# Nanobody designs against a Spo0A homolog

The target was the stage 0 sporulation protein A homolog from Lacrimispora amygdalina, or possibly one domain of it.

Target sequence: MIKIAVCDDDDKMILELKNKISGYMNETSYKAGIYAFSCAEDLLKSDILFDIVFLDIQMGGMTGMEAAKRIRQSGSECFLIFVTVLKEYVYDAFSVEASDYLLKPINSLSKPAAAKAKHRNF

Starting nanobody, numbered sequentially along the chain: EVQLVESGGGLVQPGGSLRLSCAASDYLSNFNPMGWYRQAPGKGREFVAAIFSFGSLVYADSVKGRFTISRDNSKNTVYLQMNSLRAEDTAVYYCAAGRRGSGGPPYWGQGTQVTVSS

Predicted complex (target, then binder):
């Protein structure tokens, strides 16, 4: 089962992302568990080893970019997908090895995301 | 050690086109994101374009609609197609690659000169 985190302080965005992820995963044979977080601190406290993390950059408290840096500093190799209106953080995306950088509004998810997460299983 | 080698720069007239290439010493899928930055004389290095492994393309506003980034994993290469070139595009162009699993600074190529001049 692929474990997917969605982290955004906007409940409407969380619901939109969960629906898009579920819709995509239903067209595959892969099973996914989707876990929502409304702040970066709760994401970082989770004991779950996520395969994919969807992460907003602008959040109250810790930013998504700060969270991404901590995720990488902990040794995590999860696929990071930023979901944001901001272009100015693209340089930082190189430093955290972001797998995607989705500018809002989101039209569609990348079709290879689930397949790449599955192929990364050892 | 990881090496990125740019090529395809040169002298071109305004309105012309060039295609830059960045060859990687390791499988291209091991680097993410990949992209292009440029540095004009006396200026800092500025973002041009990036391609992410999950498919997104991001462009600086100054080049959007004129430049296209792409990748060819079979040739282990990232390209920047530059059309409708302007004098303001004159710079050294650098390939950049994200480090897999490290969280450290990006890898950089040595650069290729693009000069747009009559």
């Amino acid at each position: 089962m692929i474990k997917i985190a969605v982290c955004d302080d906007d409940d409407k965005m969380i619901l939109e992302l969960k629906n898009k992820i579920s819709g995509y995963m239903n067209e595959t044979s892969y099973k996914a568990g989707i876990y929502a977080f409304s702040c970066a601190e709760d994401l970082l406290k989770s004991d779950i080893l996520f395969d994919i993390v969807f992460l907003d950059i602008q959040m109250g408290g810790m930013t998504g970019m700060e969270a991404a840096k901590r995720i990488r500093q902990s040794g995590s190799e999860c696929f990071l997908i930023f979901v944001t209106v901001l272009k100015e953080y693209v340089y930082d995306a190189f430093s955290v090895e972001a797998s995607d950088y989705l500018l809002k509004p989101i039209n569609s998810l990348s079709k290879p995301a689930a397949a790449k997460a599955k192929h990364r299983n050892f | 050690e990881v090496q990125l080698v740019e090529s395809g720069g040169g002298l071109v007239q305004p309105g012309g086109s060039l295609r830059l290439s960045c060859a990687a010493s390791d499988y291209l899928s091991n680097f993410n994101p990949m992209g292009w930055y440029r540095q004009a004389p006396g200026k800092g290095r500025e973002f041009v374009a990036a391609i992410f492994s999950f498919g997104s393309l991001v462009y600086a506003d100054s080049v959007k609609g004129r430049f296209t980034i792409s990748r060819d994993n079979s040739k282990n290469t990232v390209y920047l197609q530059m059309n409708s070139l302007r004098a303001e595009d004159t710079a050294v162009y650098y390939c950049a690659a994200g480090r897999r699993g490290s969280g450290g600074p990006p890898y950089w190529g040595q650069g290729t000169q693009v000069t747009v001049s009559s």

All structures and binding effects described here were computed, and none was measured.

## 1. N32→W/P33→Y

In the binder's CDR1, N32 hydrogen-bonded to the backbone of target A98, and P33 rested against target A93 and F94. The variant's predicted binding fell far below that of the incumbent, the best design so far, which here was the starting nanobody. No reliable pose emerged. Two large aromatics may have crowded an edge that held small residues.

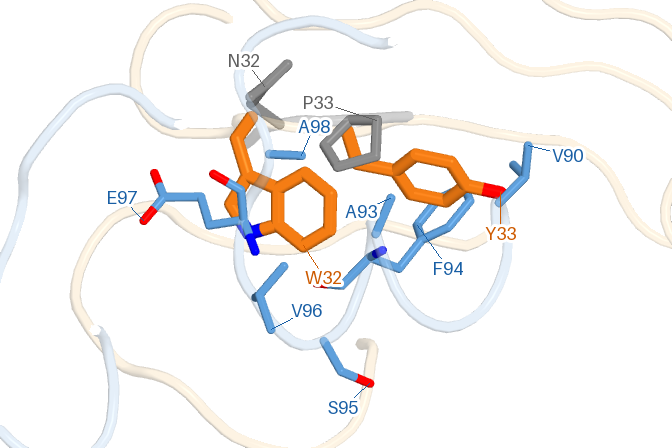
N32→W/P33→Y laid onto the earlier pose near target A93, F94 and A98, with old side chains gray, new ones orange and target residues blue. Throughout, dashed lines are the polar contacts of just the one model drawn; the description keeps to bonds found in a majority of the models.

## 2. F54→H/A97→I

Binder F54, in CDR2, contacted target F79, I81, S99, D100, A113 and K116, and its backbone hydrogen-bonded to target S99 and S110. Binder A97, in CDR3, only grazed target F94. Set against the incumbent, the variant was a much weaker predicted binder. It could not be placed with confidence. Histidine may have been too polar for a partly hydrophobic pocket, though the isoleucine could also have contributed.

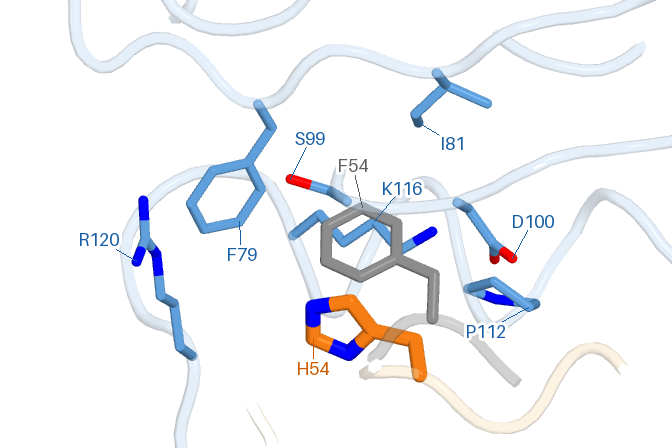
F54→H beside target F79, I81, S99 and D100.

## 3. F52→M/R99→Q

The ring of binder F52, in CDR2, lay across target A93 and the stretch from A98 to Y101. Binder R99, in CDR3, brushed target F94 and E97. The variant was expected to bind far less avidly than the incumbent. Its pose was uncertain. Losing the broad, rigid ring was a plausible cause, but was not tested alone.

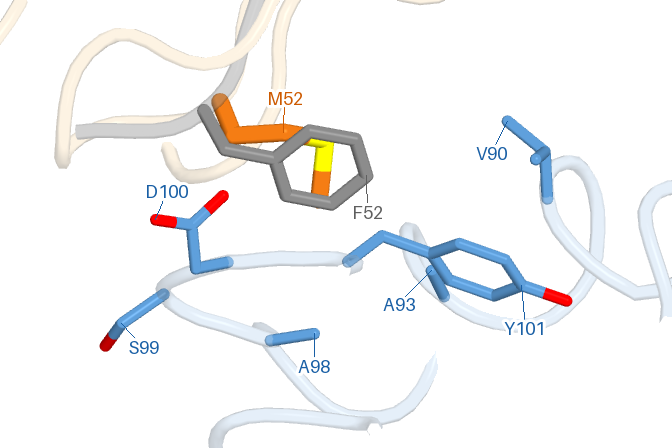
F52→M among target A93, A98, S99, D100 and Y101.

## 4. V58→I/P106→S

Binder V58, in CDR2, touched target Y101, while P106, in CDR3, sat against target Y91 and F94. In the predictions, this variant outperformed the incumbent, and both mutations were carried forward.

I58 kept the contact with target Y101 and also reached V90 and L103, and the binder's R99 gained a backbone hydrogen bond to target F94. S106 made no consistent contact, and binder A96 and W108 eased away from target F94 and Y91, respectively. Fuller coverage of a hydrophobic patch by isoleucine was the likelier benefit, although the mutations were not separated.

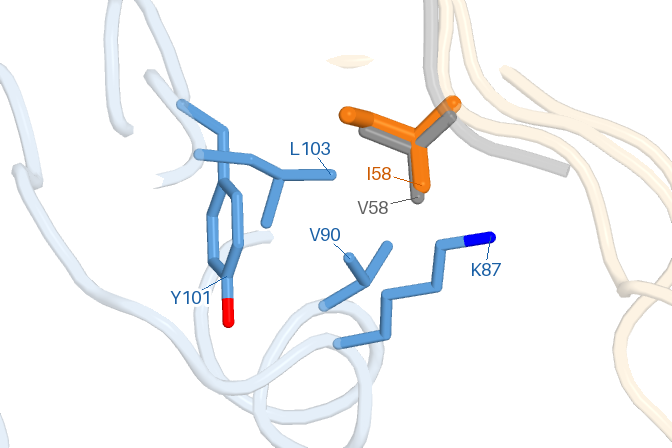
V58→I beside target K87, V90, Y101 and L103.

## 5. P33→W/Y59→K

Binder P33 now rested on target F94, and Y59, in CDR2, hydrogen-bonded through its backbone to target K87. Compared with the incumbent, the variant was a far weaker binder in the model. No dependable complex was obtained. Tryptophan may have been too large, and the new lysine may have been repelled by target K87.

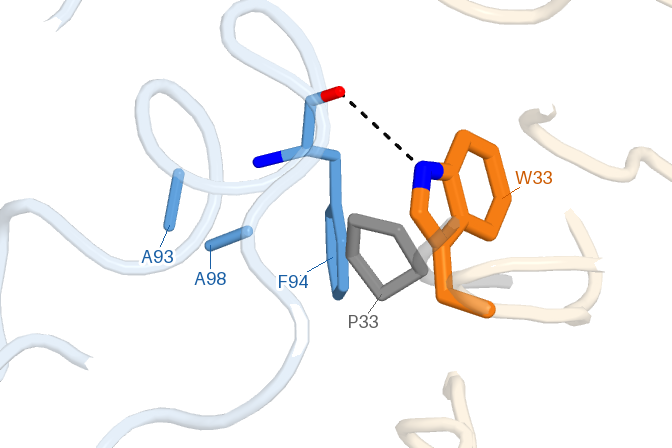
P33→W near target A93, F94 and A98.

## 6. F52→L/F54→H/S56→V

These mutations altered the binder's CDR2, where F52 covered target A93 and A98 to Y101, F54 filled the pocket by target I81, and S56 hydrogen-bonded to target D100 through side chain and backbone. The variant was predicted to bind much less tightly than the incumbent. Its placement was unresolved. Valine lacks serine's hydroxyl, and both phenylalanines were gone, so several losses may have added up.

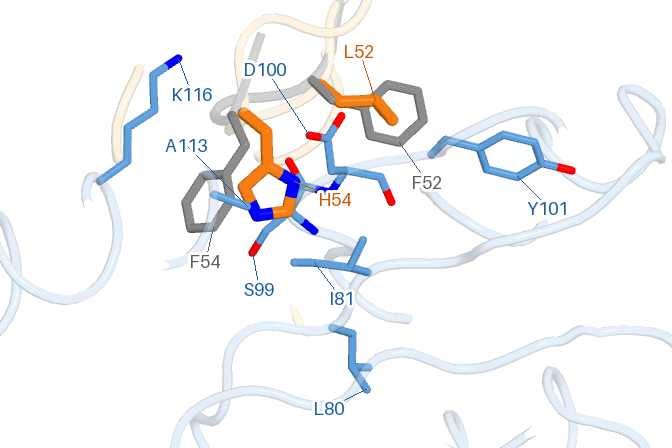
F52→L/F54→H laid onto the earlier pose near target I81, S99, D100 and Y101.

## 7. F54→S/Y59→R

Binder F54 occupied the pocket lined by target F79, I81 and A113, and the backbone of Y59 bonded to target K87. The variant's computed binding fell short of the incumbent's.

S54 touched and hydrogen-bonded to target D100 but left the pocket empty, while binder S56 lost its backbone bond to D100. R59 kept the backbone bond to target K87. The new polar contact probably could not repay the lost hydrophobic burial, though arginine's charge may also have mattered.

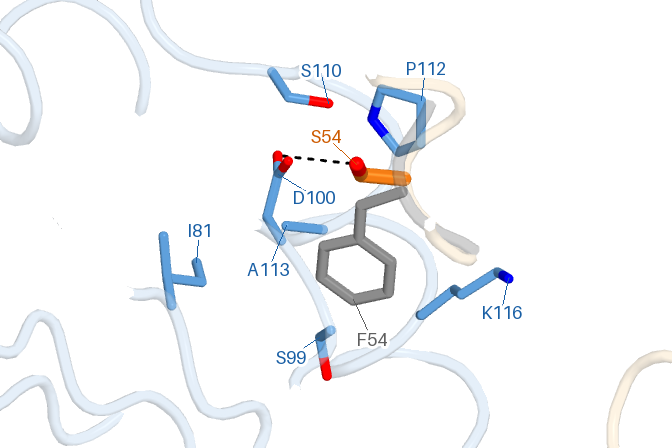
F54→S near target I81, S99, D100 and A113.

## 8. S56→Y/I58→V

Binder S56 hydrogen-bonded to target D100, and I58 covered target V90, Y101 and L103. Next to the incumbent, this was a much poorer predicted binder. It had no trustworthy pose. Since valine at 58 had supported a pose in the starting design, suspicion fell mainly on tyrosine, which was probably too long to reproduce serine's bond.

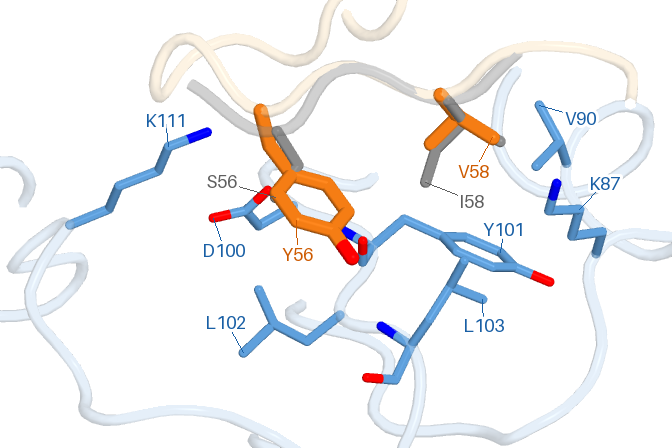
S56→Y/I58→V laid onto the earlier pose near target V90, D100, Y101 and L103.

## 9. F54→N/R99→Y/G101→P

Binder F54 sat in the pocket by target I81, while in CDR3 the backbones of R99 and G101 bonded to those of target F94 and S95, respectively. The variant was likely, by prediction, to bind far less avidly than the incumbent. No clear binding mode appeared. Asparagine may have been too polar for the pocket, and proline, which is rigid and lacks an amide hydrogen, may have disturbed CDR3.

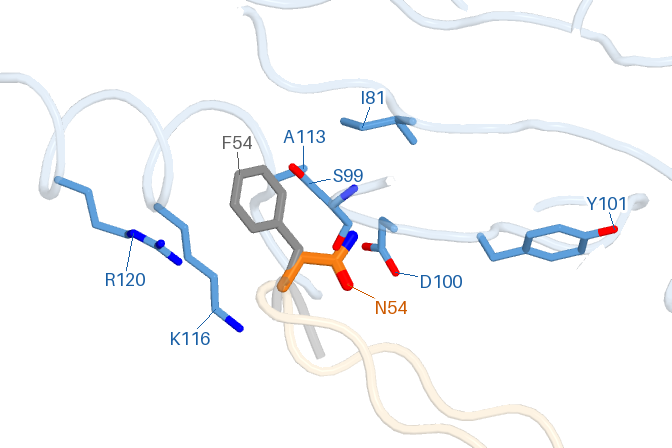
F54→N laid onto the earlier pose near target I81, S99, D100 and K116.

## 10. G35→S/Y59→I/A96→V

Binder G35, in CDR1, and A96, in CDR3, both lay at the fringe of target F94, and Y59 made its backbone bond to target K87. Modelled binding trailed the incumbent's by a wide margin. The complex could not be modelled reliably. The old contacts explained little, though the larger residues at 35 and 96 may have crowded target F94.

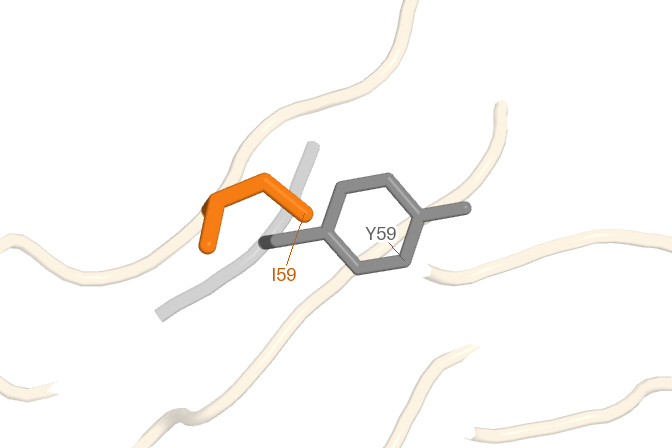
Y59→I, with no target residue close enough to be drawn.

## 11. G35→Y/F54→W/G104→I

Binder G35 skimmed target F94, F54 filled its pocket, and G104, in CDR3, passed lightly over target Y91, D92, F94 and S95. Against the incumbent, the variant was predicted to be a far weaker binder. It found no convincing pose. Every mutation added bulk, and replacing glycines may also have restricted the backbone.

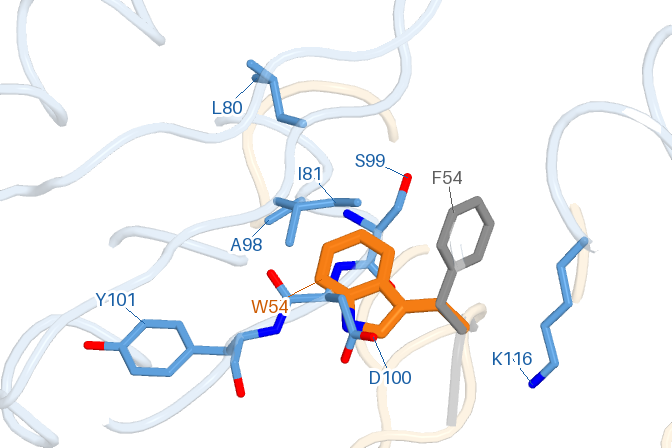
F54→W laid onto the earlier pose near target I81, S99, D100 and K116.

## 12. F54→W/P105→R

Binder F54 spanned its pocket from target F79 and I81 to A113, K116 and A117. P105, in CDR3, lay on target Y91 and F94. The variant was expected to bind much more loosely than the incumbent.

The pose shifted. W54 kept its backbone bond to target S99 and reached target I52, but left A113, K116 and A117. R105 found no stable partner, and binder R99 lost its bond to target F94. An oversized ring, the loss of proline's nonpolar contact, or both could have been responsible.

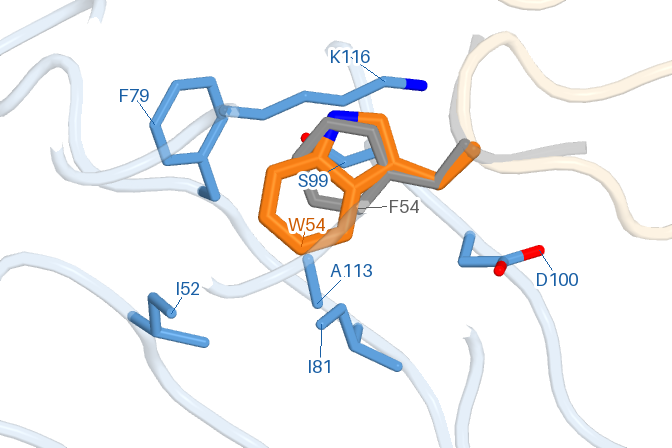
F54→W among target I52, F79, I81, S99 and D100.

## 13. M34→E/F52→L

Binder M34, in CDR1, made marginal contact with target F94, and F52 covered target A93 and A98 to Y101. The variant's predicted binding greatly underperformed the incumbent's. Its pose remained undetermined. Position 34 usually points into a nanobody's core, where a charge would be costly, and leucine may have covered too little of the target.

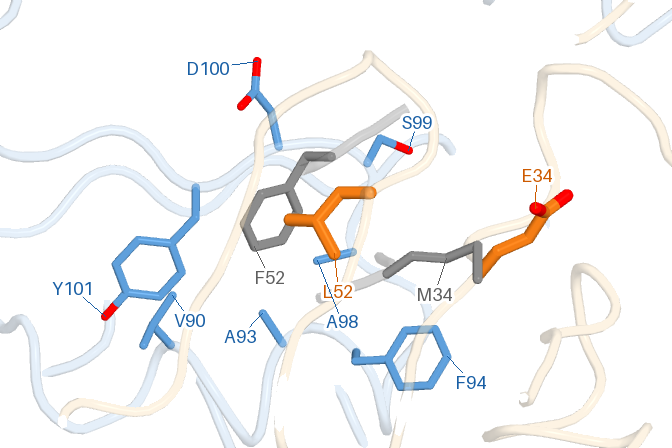
M34→E/F52→L near target A93, F94, A98 and Y101.

## 14. I58→A/A97→L

Binder I58 bridged target V90, Y101 and L103, while A97 was only just in reach of target F94. Relative to the incumbent, the variant was a much weaker computed binder.

A58 retained only a faint contact with target V90, and L97 still merely grazed F94. Binder F52 gained contact with target V90, but Y37 lost target F94 and Y59 lost its bond to target K87. Uncovering the hydrophobic patch was the likeliest cost, mirroring design 4.

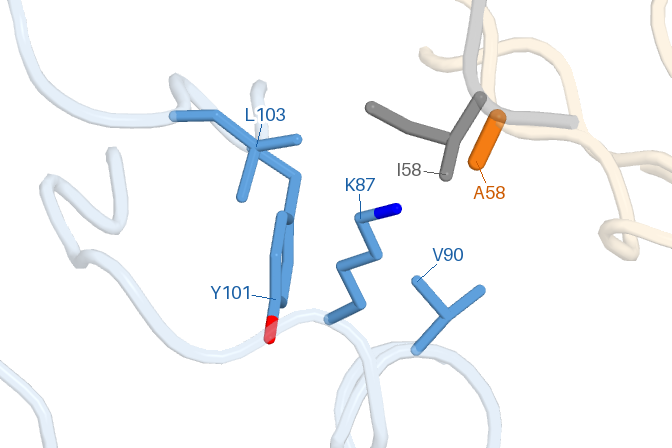
I58→A beside target K87, V90, Y101 and L103.

## 15. A50→V/F54→L/R99→K

Binder A50, in CDR2, touched target F94, F54 filled the pocket by target I81, and R99 bonded to the backbone of target F94. The variant was predicted to bind more avidly than the incumbent, and it took over with all three mutations.

V50 reached target V90 as well as F94. L54 gave up target F79 and A117 but kept I81, A113, K116 and the backbone bond to S99. K99 preserved the backbone bond to target F94, while binder I58 traded target L103 for K87. The pocket apparently did not require an aromatic ring, and valine may have filled a gap, but no mutation could be credited alone.

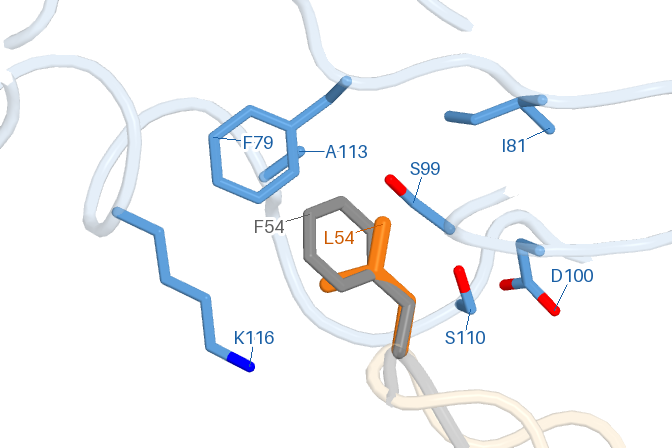
F54→L among target I81, S99, D100, A113 and K116.

## 16. P33→I/S106→P

Binder P33 rested on target F94, and S106 had no lasting contact with the target. The variant's modelled binding surpassed the incumbent's, and both mutations were kept.

I33 contacted target A93 and F94, and the restored P106 again lay on target Y91 and F94. Binder N32 moved its hydrogen bond from the backbone of target A98 to that of E97, I58 regained target L103, and K99 lost its bond to target F94. Closer nonpolar packing around F94 probably helped, with isoleucine fitting where aromatics may have been too large. This also suggested that design 4 had not owed its gain to serine.

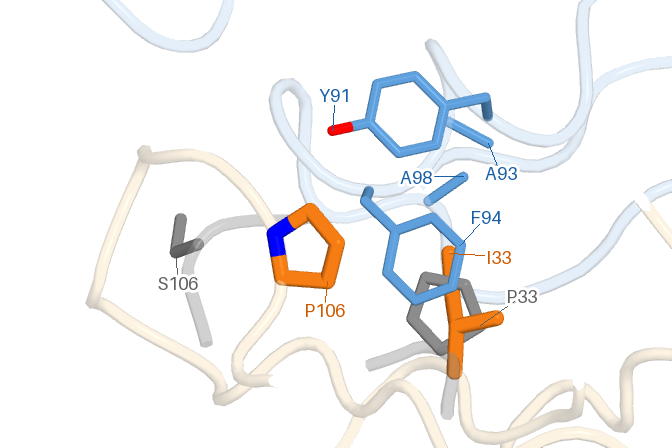
P33→I/S106→P near target Y91, A93, F94 and A98.

## 17. F52→I/K99→Y

Binder F52 still lay across target A93 and A98 to Y101, and K99 lightly touched target E97. Set against the incumbent, the variant was a far weaker predicted binder. No credible pose was found. Isoleucine may have been a poor substitute for the flat ring, and tyrosine removed a positive charge near acidic E97.

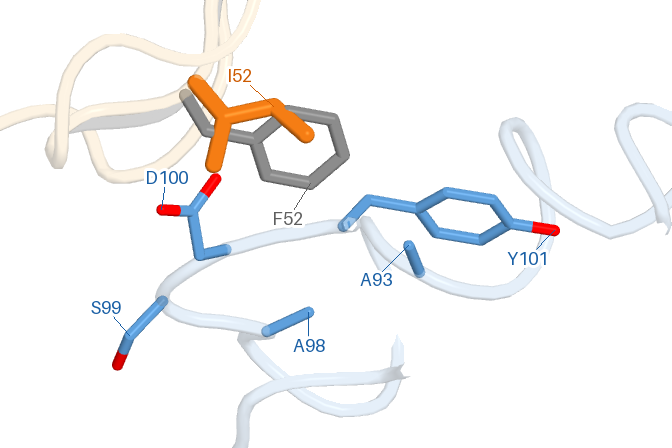
F52→I beside target A93, A98, S99, D100 and Y101.

## The final design and what the predictions favored

Design 16 was the best overall. It carried P33→I/A50→V/F54→L/V58→I/R99→K, had a confidently modelled interface, and was predicted to bind far better than the starting nanobody.

Final sequence: EVQLVESGGGLVQPGGSLRLSCAASDYLSNFNIMGWYRQAPGKGREFVAVIFSLGSLIYADSVKGRFTISRDNSKNTVYLQMNSLRAEDTAVYYCAAGKRGSGGPPYWGQGTQVTVSS

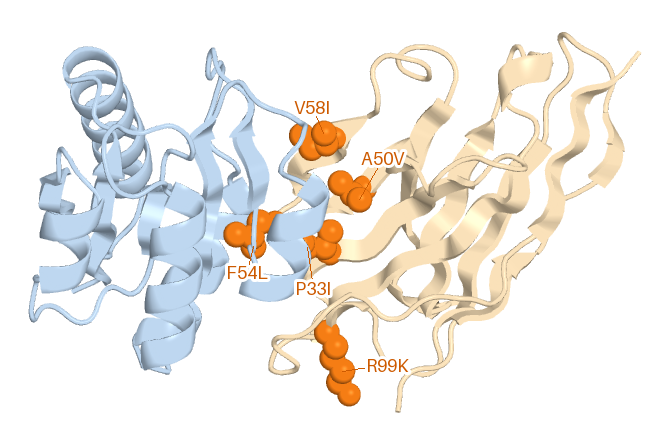
The final complex, with the target pale blue, the binder pale orange and side chains that differ from the start as orange spheres.

The predictions favored close, moderately sized hydrophobic packing. Binder I33, Y37, F47, V50, A96, P106 and W108 enclosed the target's helical face at V90, Y91, A93 and F94, while I58 extended that coverage to target Y101 and L103. The pocket by target I81 and A113 suited leucine or phenylalanine at binder position 54. Phenylalanine was favored at 52, since every design that replaced it lost a reliable pose.

Polar contacts framed this core. Binder S56 bonded to target D100, the backbone of L54 to target S99, and N32 and the CDR3 backbone to target E97. Target K87 paired with binder D61 and the backbone of Y59.

Because mutations always came in groups, the cautions rest on recurring patterns. The predictions disfavored aromatics at binder position 33, polar residues or tryptophan at 54, replacing serine at 56, shrinking 58, and uncharged residues at 99. They also disfavored added bulk at binder positions 35, 96 and 97, next to target F94.